The binder covers a surface of strands and loops on a DUF3304 domain-containing protein from Burkholderiaceae. Tyrosines lie there among glycines, serines and valines, along with a methionine and an aspartate. The binder is a 92-residue minibinder.

Target sequence: MNLDVAIYNYWPRAIYDVALNSQYAGGAYMAYPPGGAGGSVVCCIKVKPGPIRIEYSLGGSEGMPRLGERIHATAVLTELPGNAKVLTVHVYPDGTAFAEASREYVDERPEPTGKGQ

Starting binder sequence: MKKEILILVYPKVKNPYVLVEKIPGKGVIDIFDTKEELLDYLNYKYGKKEAKEVEKELNKVDFEDVDEYEIYQANLKDIPEEILEKAKKSAQ

Backbone model:
Amino acid sequence: MNLDVAIYNYWPRAIYDVALNSQYAGGAYMAYPPGGAGGSVVCCIKVKPGPIRIEYSLGGSEGMPRLGERIHATAVLTELPGNAKVLTVHVYPDGTAFAEASREYVDERPEPTGKGQ
Amino acid sequence: MKKEILILVYPKVKNPYVLVEKIPGKGVIDIFDTKEELLDYLNYKYGKKEAKEVEKELNKVDFEDVDEYEIYQANLKDIPEEILEKAKKSAQ
Repeated sequence: MNLDVAIYNYWPRAIYDVALNSQYAGGAYMAYPPGGAGGSVVCCIKVKPGPIRIEYSLGGSEGMPRLGERIHATAVLTELPGNAKVLTVHVYPDGTAFAEASREYVDERPEPTGKGQ
Repeated sequence: MKKEILILVYPKVKNPYVLVEKIPGKGVIDIFDTKEELLDYLNYKYGKKEAKEVEKELNKVDFEDVDEYEIYQANLKDIPEEILEKAKKSAQ
């Protein structure tokens, strides 16, 4: 099933080169400052229920600490509705992630506790 | 500048810098809030020379007087129309 991708980046810095199960899912997603989150829409990722491996690089200006460091996380997609159009992935500064599939775009989830698997 | 990217600038909207990257079999849309964020990504992904070239093109434009500006220069025929429409909507 091919879905659009939405990424909520909750790091206080940009992230680059997102991959979902080794499928390229966006070049850049901006930082989450207090009061807002930047997300990009990316077309067409093959999706099935179960584990999703998420990888991305920490972004920012030349010379920033950890620039280009690759972060790895796994989220379990427990349900894939037959009418889903969007896979939404939330990535958090503690290195965890959450994924959900839905027909409509979903709201931000800046607090990972009580929501992860 | 690589012929597989397109940069659209919408100076009067919330997310004015839209980068469309062609990847075999799909298009990728990246959205930036500021010129600096766009240039940081281009420097990271494509190198300092490409970022400087884009910066020179951006500096040629008085964004107070335009609603839309295109810095090229992908061959748009290779980008699916659906992806182009999503990119234009994402800037709004």

Every structure and every shift in binding described here is computed, and none is measured. Each mutant is made from the best design so far, called the parent, and all changes are to binder residues.

## Aspartate at 37, valine at 42

What's the verdict on Glu37 to Asp together with Leu42 to Val? Favourable: predicted binding improves, and this mutant becomes the parent. Both changes shorten side chains in helix 1. Glu37 rests against target Met30, which Asp37 only grazes, and neither residue at 42 keeps contact with the target. The contacts do not explain the gain, and neither change can take the credit alone.

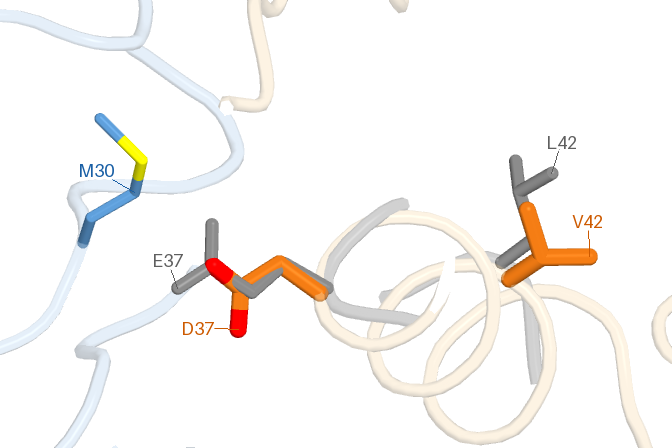
Glu37 to Asp and Leu42 to Val with target Met30, showing old side chains in gray, new ones in orange and the target in blue. Throughout, dashed lines are the polar contacts of just the one model drawn; the text follows the consensus of the predictions, so the two can differ.

## Arginine at 26

Which binds more tightly, the Lys26 to Arg mutant or its parent? Neither; they look equivalent in the prediction, so Lys26 stays. Both of these long, positive side chains reach from strand 3 to hydrogen-bond with the backbone of target Tyr24. Arginine also bonds to the backbone of target Cys44, and binder Glu21 to target Tyr24, without evident benefit.

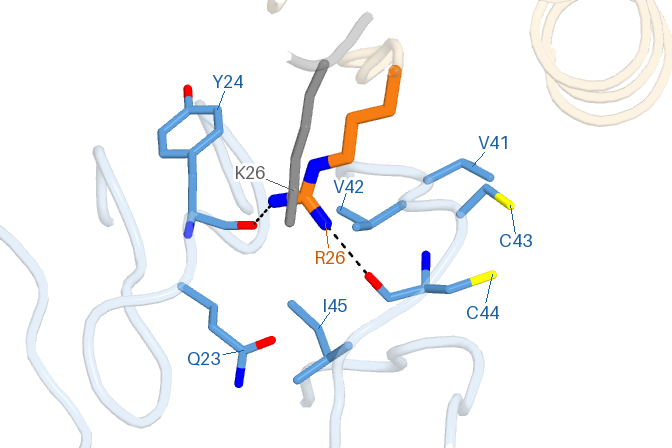
Lys26 to Arg, with target Tyr24, Val42 and Cys44.

## Arginine at 44

Will the target be bound less tightly after Tyr44 to Arg? Yes, far less tightly by prediction. Tyr44, in helix 1, lies against target Tyr16, Leu67 and Gly68, whereas the mutant cannot be placed reliably. A charged group probably suits this largely nonpolar patch poorly.

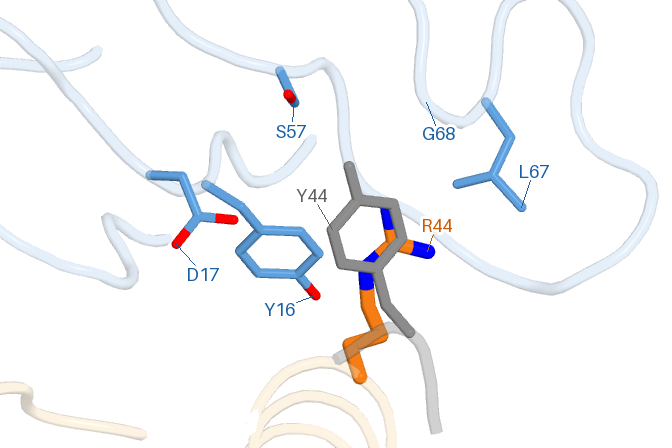
Tyr44 to Arg, with target Tyr16, Leu67 and Gly68.

## Glutamate at 41

Does Tyr41 to Glu make the binder stickier? No, it is predicted to be much less sticky. The tyrosine extends from helix 1 onto target Tyr16, Gly27 and Ala28; with glutamate, no dependable arrangement emerges. Losing the ring and bringing a negative charge near target Asp17 may both contribute.

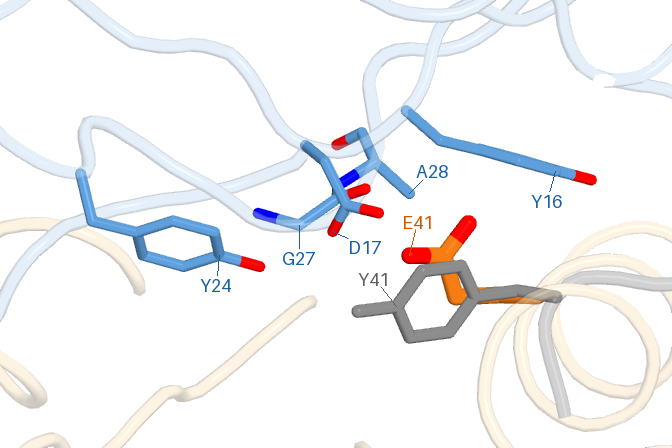
Tyr41 to Glu, laid onto the parent's pose, with target Tyr16, Asp17, Gly27 and Ala28.

## Asparagine at 45

How does Lys45 to Asn fare? Unfavourably, with far weaker predicted binding. Lys45, in helix 1, forms a salt bridge with target Asp17 and a hydrogen bond with target Tyr24. The mutant's placement is uncertain, but short, neutral asparagine cannot make a salt bridge, which is a likely cause.

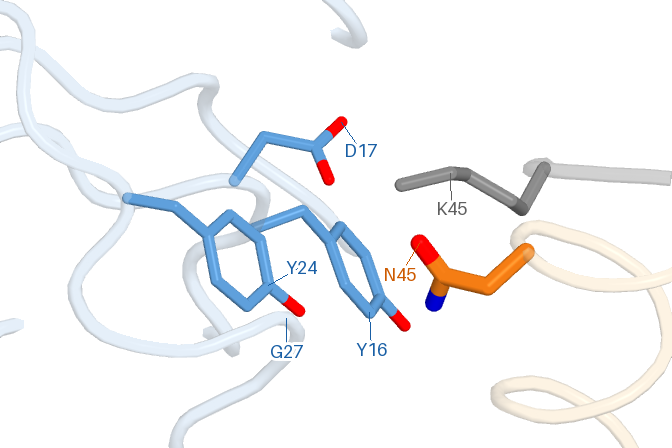
Lys45 to Asn, with target Asp17 and Tyr24.

## Phenylalanine at 41

Compare Tyr41 to Phe with the parent: which holds the target more tightly? Their computed binding is about equal, and Tyr41 stays. Phenylalanine keeps the packing against target Tyr16, Gly27 and Ala28, suggesting that the hydroxyl is dispensable. Elsewhere, binder Glu21 gains contact with target Tyr24 and binder Lys26 with target Cys44, while binder Tyr44 loses its packing against target Leu67 and Gly68.

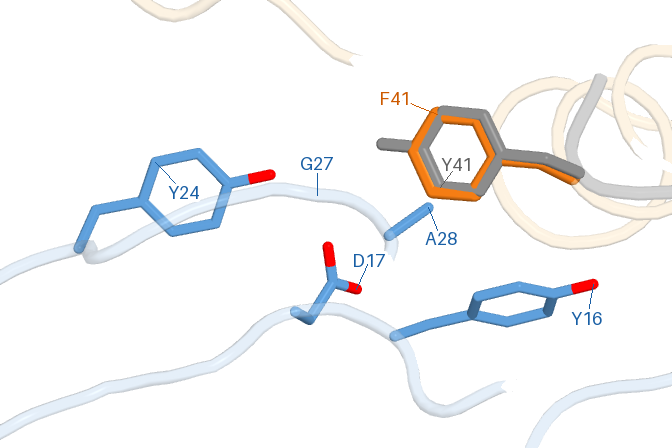
Tyr41 to Phe, with target Tyr16, Gly27 and Ala28.

## Asparagine at 40, isoleucine at 41

Will binding loosen after Asp40 to Asn plus Tyr41 to Ile? Yes, the predicted loss is large. In helix 1, Asn40 still meets target Gly60 but lacks aspartate's packing and hydrogen bond with target Ser61. Ile41 keeps target Tyr16 and Ala28 but loses Gly27. Either change, or both, could be responsible.

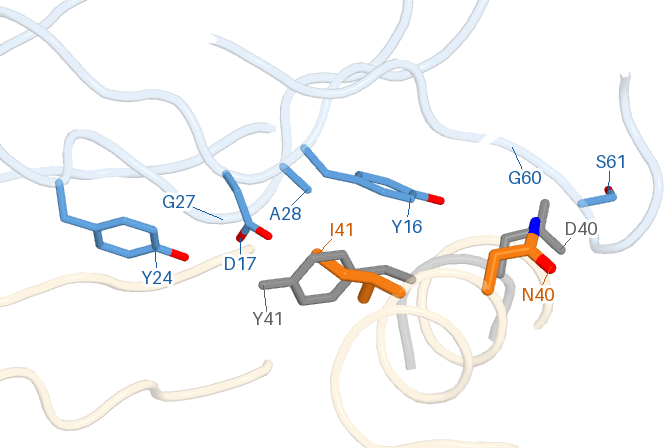
Asp40 to Asn and Tyr41 to Ile, with target Tyr16, Gly27, Ala28, Gly60 and Ser61.

## Phenylalanine at 37

Is the binder stickier with Asp37 to Phe? No, it is modelled as about equally sticky, so Asp37 remains. The ring settles against target Met30, which aspartate hardly reaches. Aromatic rings often pair well with methionine, but this contact seems to count for little.

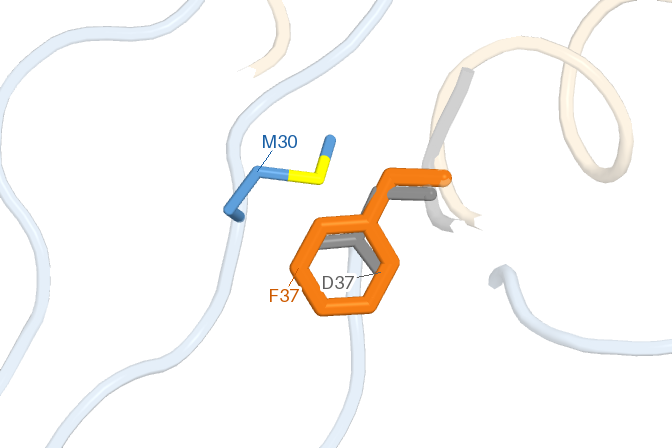
Asp37 to Phe, with target Met30.

## Glutamate at 31

What's the verdict on Ile31 to Glu? Neutral: predicted binding is essentially unchanged, and the parent stands. Ile31, in strand 3, sits against target Gly38 and shares a backbone hydrogen bond with it. Glutamate only brushes target Gly38 and Gly39, while binder Glu21 gains a hydrogen bond to target Tyr24. The lost contacts may be minor, or offset by that gain.

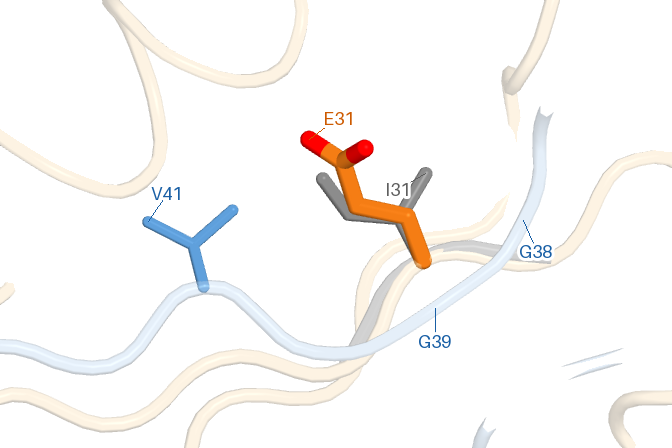
Ile31 to Glu, with target Gly38, Gly39 and Val41.

## Leucine at 40, methionine at 41

Which binds more tightly, the parent or a mutant with Asp40 to Leu and Tyr41 to Met? The parent does, by a wide predicted margin. The mutant finds no trustworthy position on the target. Leucine cannot reproduce aspartate's hydrogen bond to target Ser61, and methionine offers target Tyr16 no flat ring, though the two effects cannot be separated.

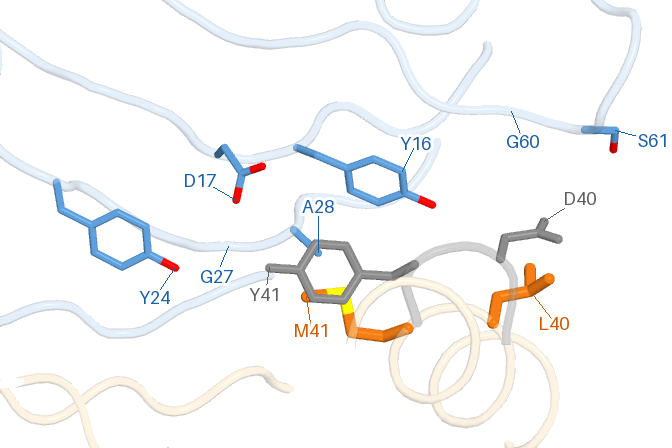
Asp40 to Leu and Tyr41 to Met, with target Tyr16, Gly60 and Ser61.

## Glutamate at 24

Will the target be held less tightly after Pro24 to Glu? No, more tightly according to the prediction, and this mutant becomes the parent. The loop proline has no lasting target contact, and glutamate only skims target Tyr24.

Strand 3 contacts shift, however: binder Val28 gains target Val42, and binder Asp30 leaves target Gly27 and Ala28 to pack and hydrogen-bond with target Tyr29. Removing proline's backbone constraint may let the strand settle differently.

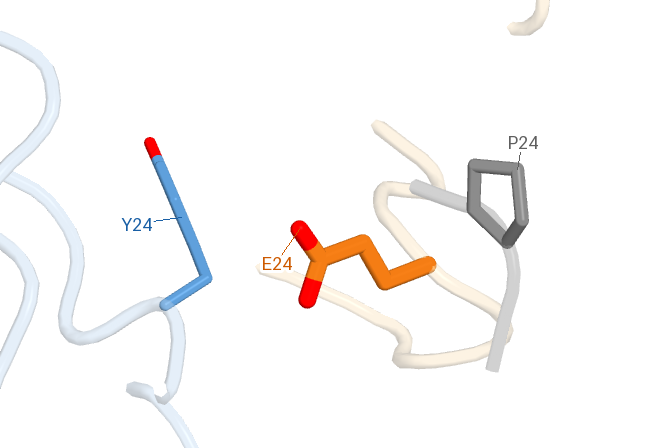
Pro24 to Glu, with target Tyr24.

## Threonine at 41

Does Tyr41 to Thr make the binder stickier? No, far less sticky in the prediction. In this parent, Tyr41 nestles against target Tyr16 and Tyr29, while the mutant has no reliably defined complex. Small, polar threonine probably cannot fill the space the ring leaves.

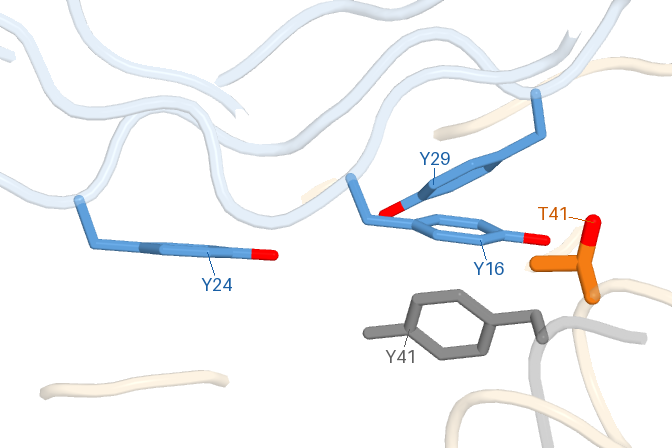
Tyr41 to Thr, with target Tyr16, Tyr24 and Tyr29.

## Isoleucine at 27

How does Gly27 to Ile fare? Favourably: computed binding improves, and the change is carried forward. Both residues make only glancing contact with target Val41, so the contacts offer no explanation. Isoleucine favours strand geometry far more than flexible glycine does, and may steady strand 3.

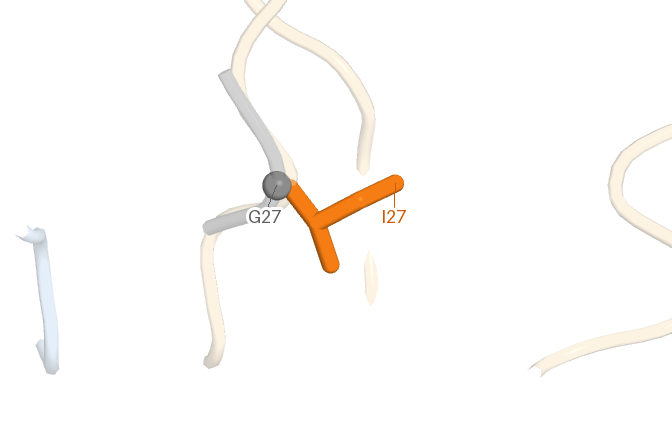
Gly27 to Ile, with no target residue close enough to be drawn.

## Phenylalanine at 29

Set Ile29 to Phe beside the parent: which binds more tightly? Neither is predicted to have the edge, so Ile29 stays. In strand 3, a backbone hydrogen bond with target Val41 gives way to packing against the same residue, apparently an even trade.

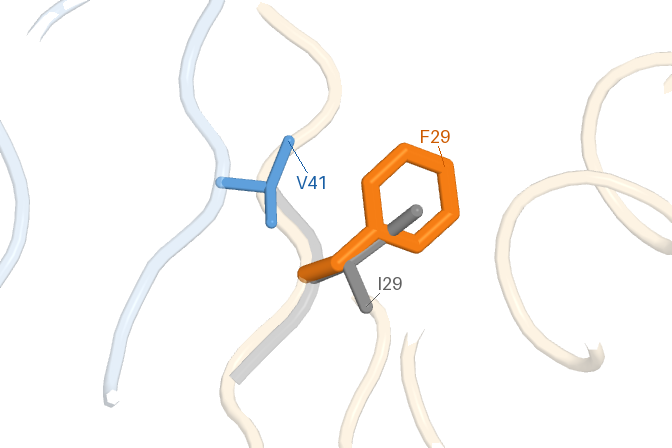
Ile29 to Phe, with target Val41.

## Tyrosine at 86

Will Lys86 to Tyr loosen the binder's hold? No, the expected hold is about the same, and Lys86 is kept. From helix 3, tyrosine leans on target Val41, which lysine scarcely meets. Extra packing here seems to add little.

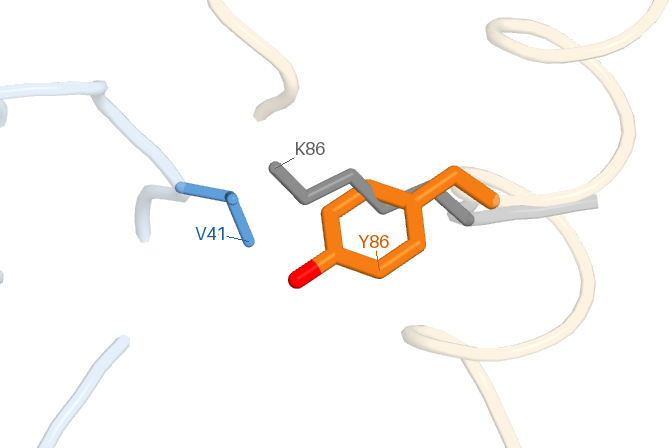
Lys86 to Tyr, with target Val41.

## Leucine at 44

Does Tyr44 to Leu give a stickier binder? No, predicted binding weakens. Leucine keeps target Tyr16 and Leu67 but loses Gly68. Binder Asp30 also returns from target Tyr29 to Gly27 and Ala28, and binder Val28 loses target Val42. The setback is milder than with arginine, suggesting that a nonpolar side chain partly replaces the ring.

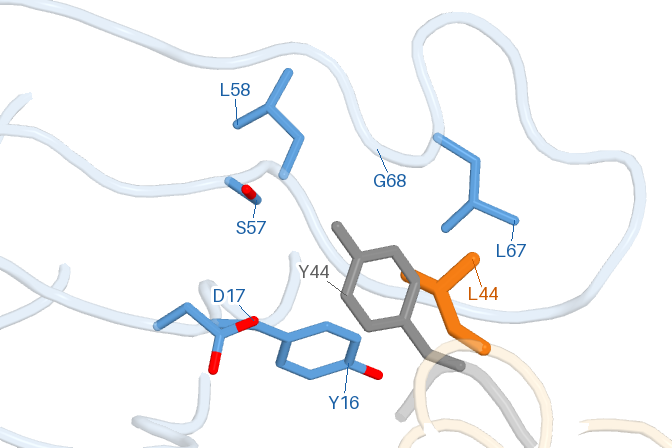
Tyr44 to Leu, with target Tyr16, Leu67 and Gly68.

## Valine at 41

What's the verdict on Tyr41 to Val? Unfavourable, with much weaker modelled binding. Valine still meets target Tyr16 and Tyr29, but binder Asp30 loses its hydrogen bond to target Tyr29, and binder Asp40 loses its bond to target Ser61 and its packing against Gly60.

New contacts from binder Lys26 to target Val42 and Ile45, and from binder Ile27 to the backbone of target Cys43, do not compensate. A small branched side chain seems unable to seat the helix as a ring does.

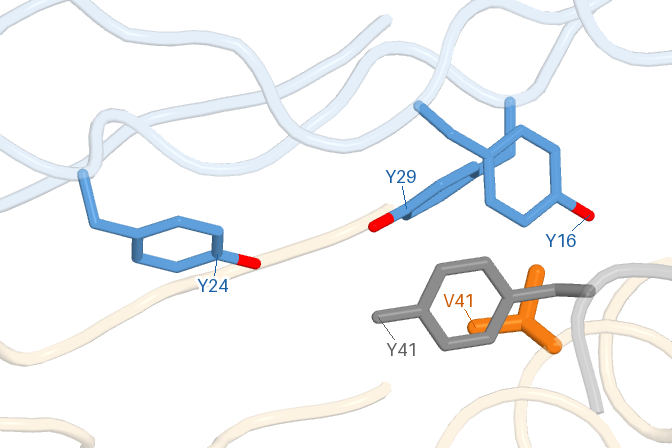
Tyr41 to Val, with target Tyr16, Tyr24 and Tyr29.

## What this target wants

The best design is the Gly27 to Ile mutant, which also carries Pro24 to Glu, Glu37 to Asp and Leu42 to Val. It is predicted to bind far better than the start, with a confidently modelled interface.

Final binder sequence: MKKEILILVYPKVKNPYVLVEKIEGKIVIDIFDTKEDLLDYVNYKYGKKEAKEVEKELNKVDFEDVDEYEIYQANLKDIPEEILEKAKKSAQ

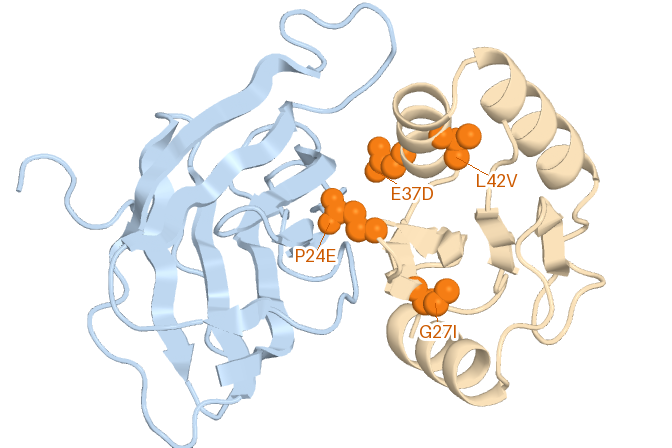
The whole final complex, with the target in pale blue, the binder in pale orange and side chains that differ from the start as orange spheres.

On binder helix 1, the predictions favour an aromatic ring at 41 against target Tyr16 and Tyr29; phenylalanine matches tyrosine in the earlier parent where it is tried. They favour tyrosine at 44 against target Tyr16, Leu67 and Gly68, and lysine at 45 to pair with target Asp17. Binder Asp40, which hydrogen-bonds to target Ser61, is prudent to keep, although it is never changed alone.

Along strand 3, binder Ile29 and Ile31 pair through their backbones with target Val41 and Gly39. Binder Val28 covers target Tyr24 and Val42, while binder Asp30 and Phe32 meet target Tyr29. In this region of the binder, the predictions prefer glutamate to proline at 24 and isoleucine to glycine at 27, possibly through backbone shape. They tolerate the substitutions tried at 26, 29 and 31, and give no reward for added rings at binder positions 37 and 86.

The changes to avoid, on these predictions, are those that remove the ring at binder position 41 or 44, or put a short, neutral side chain at 45.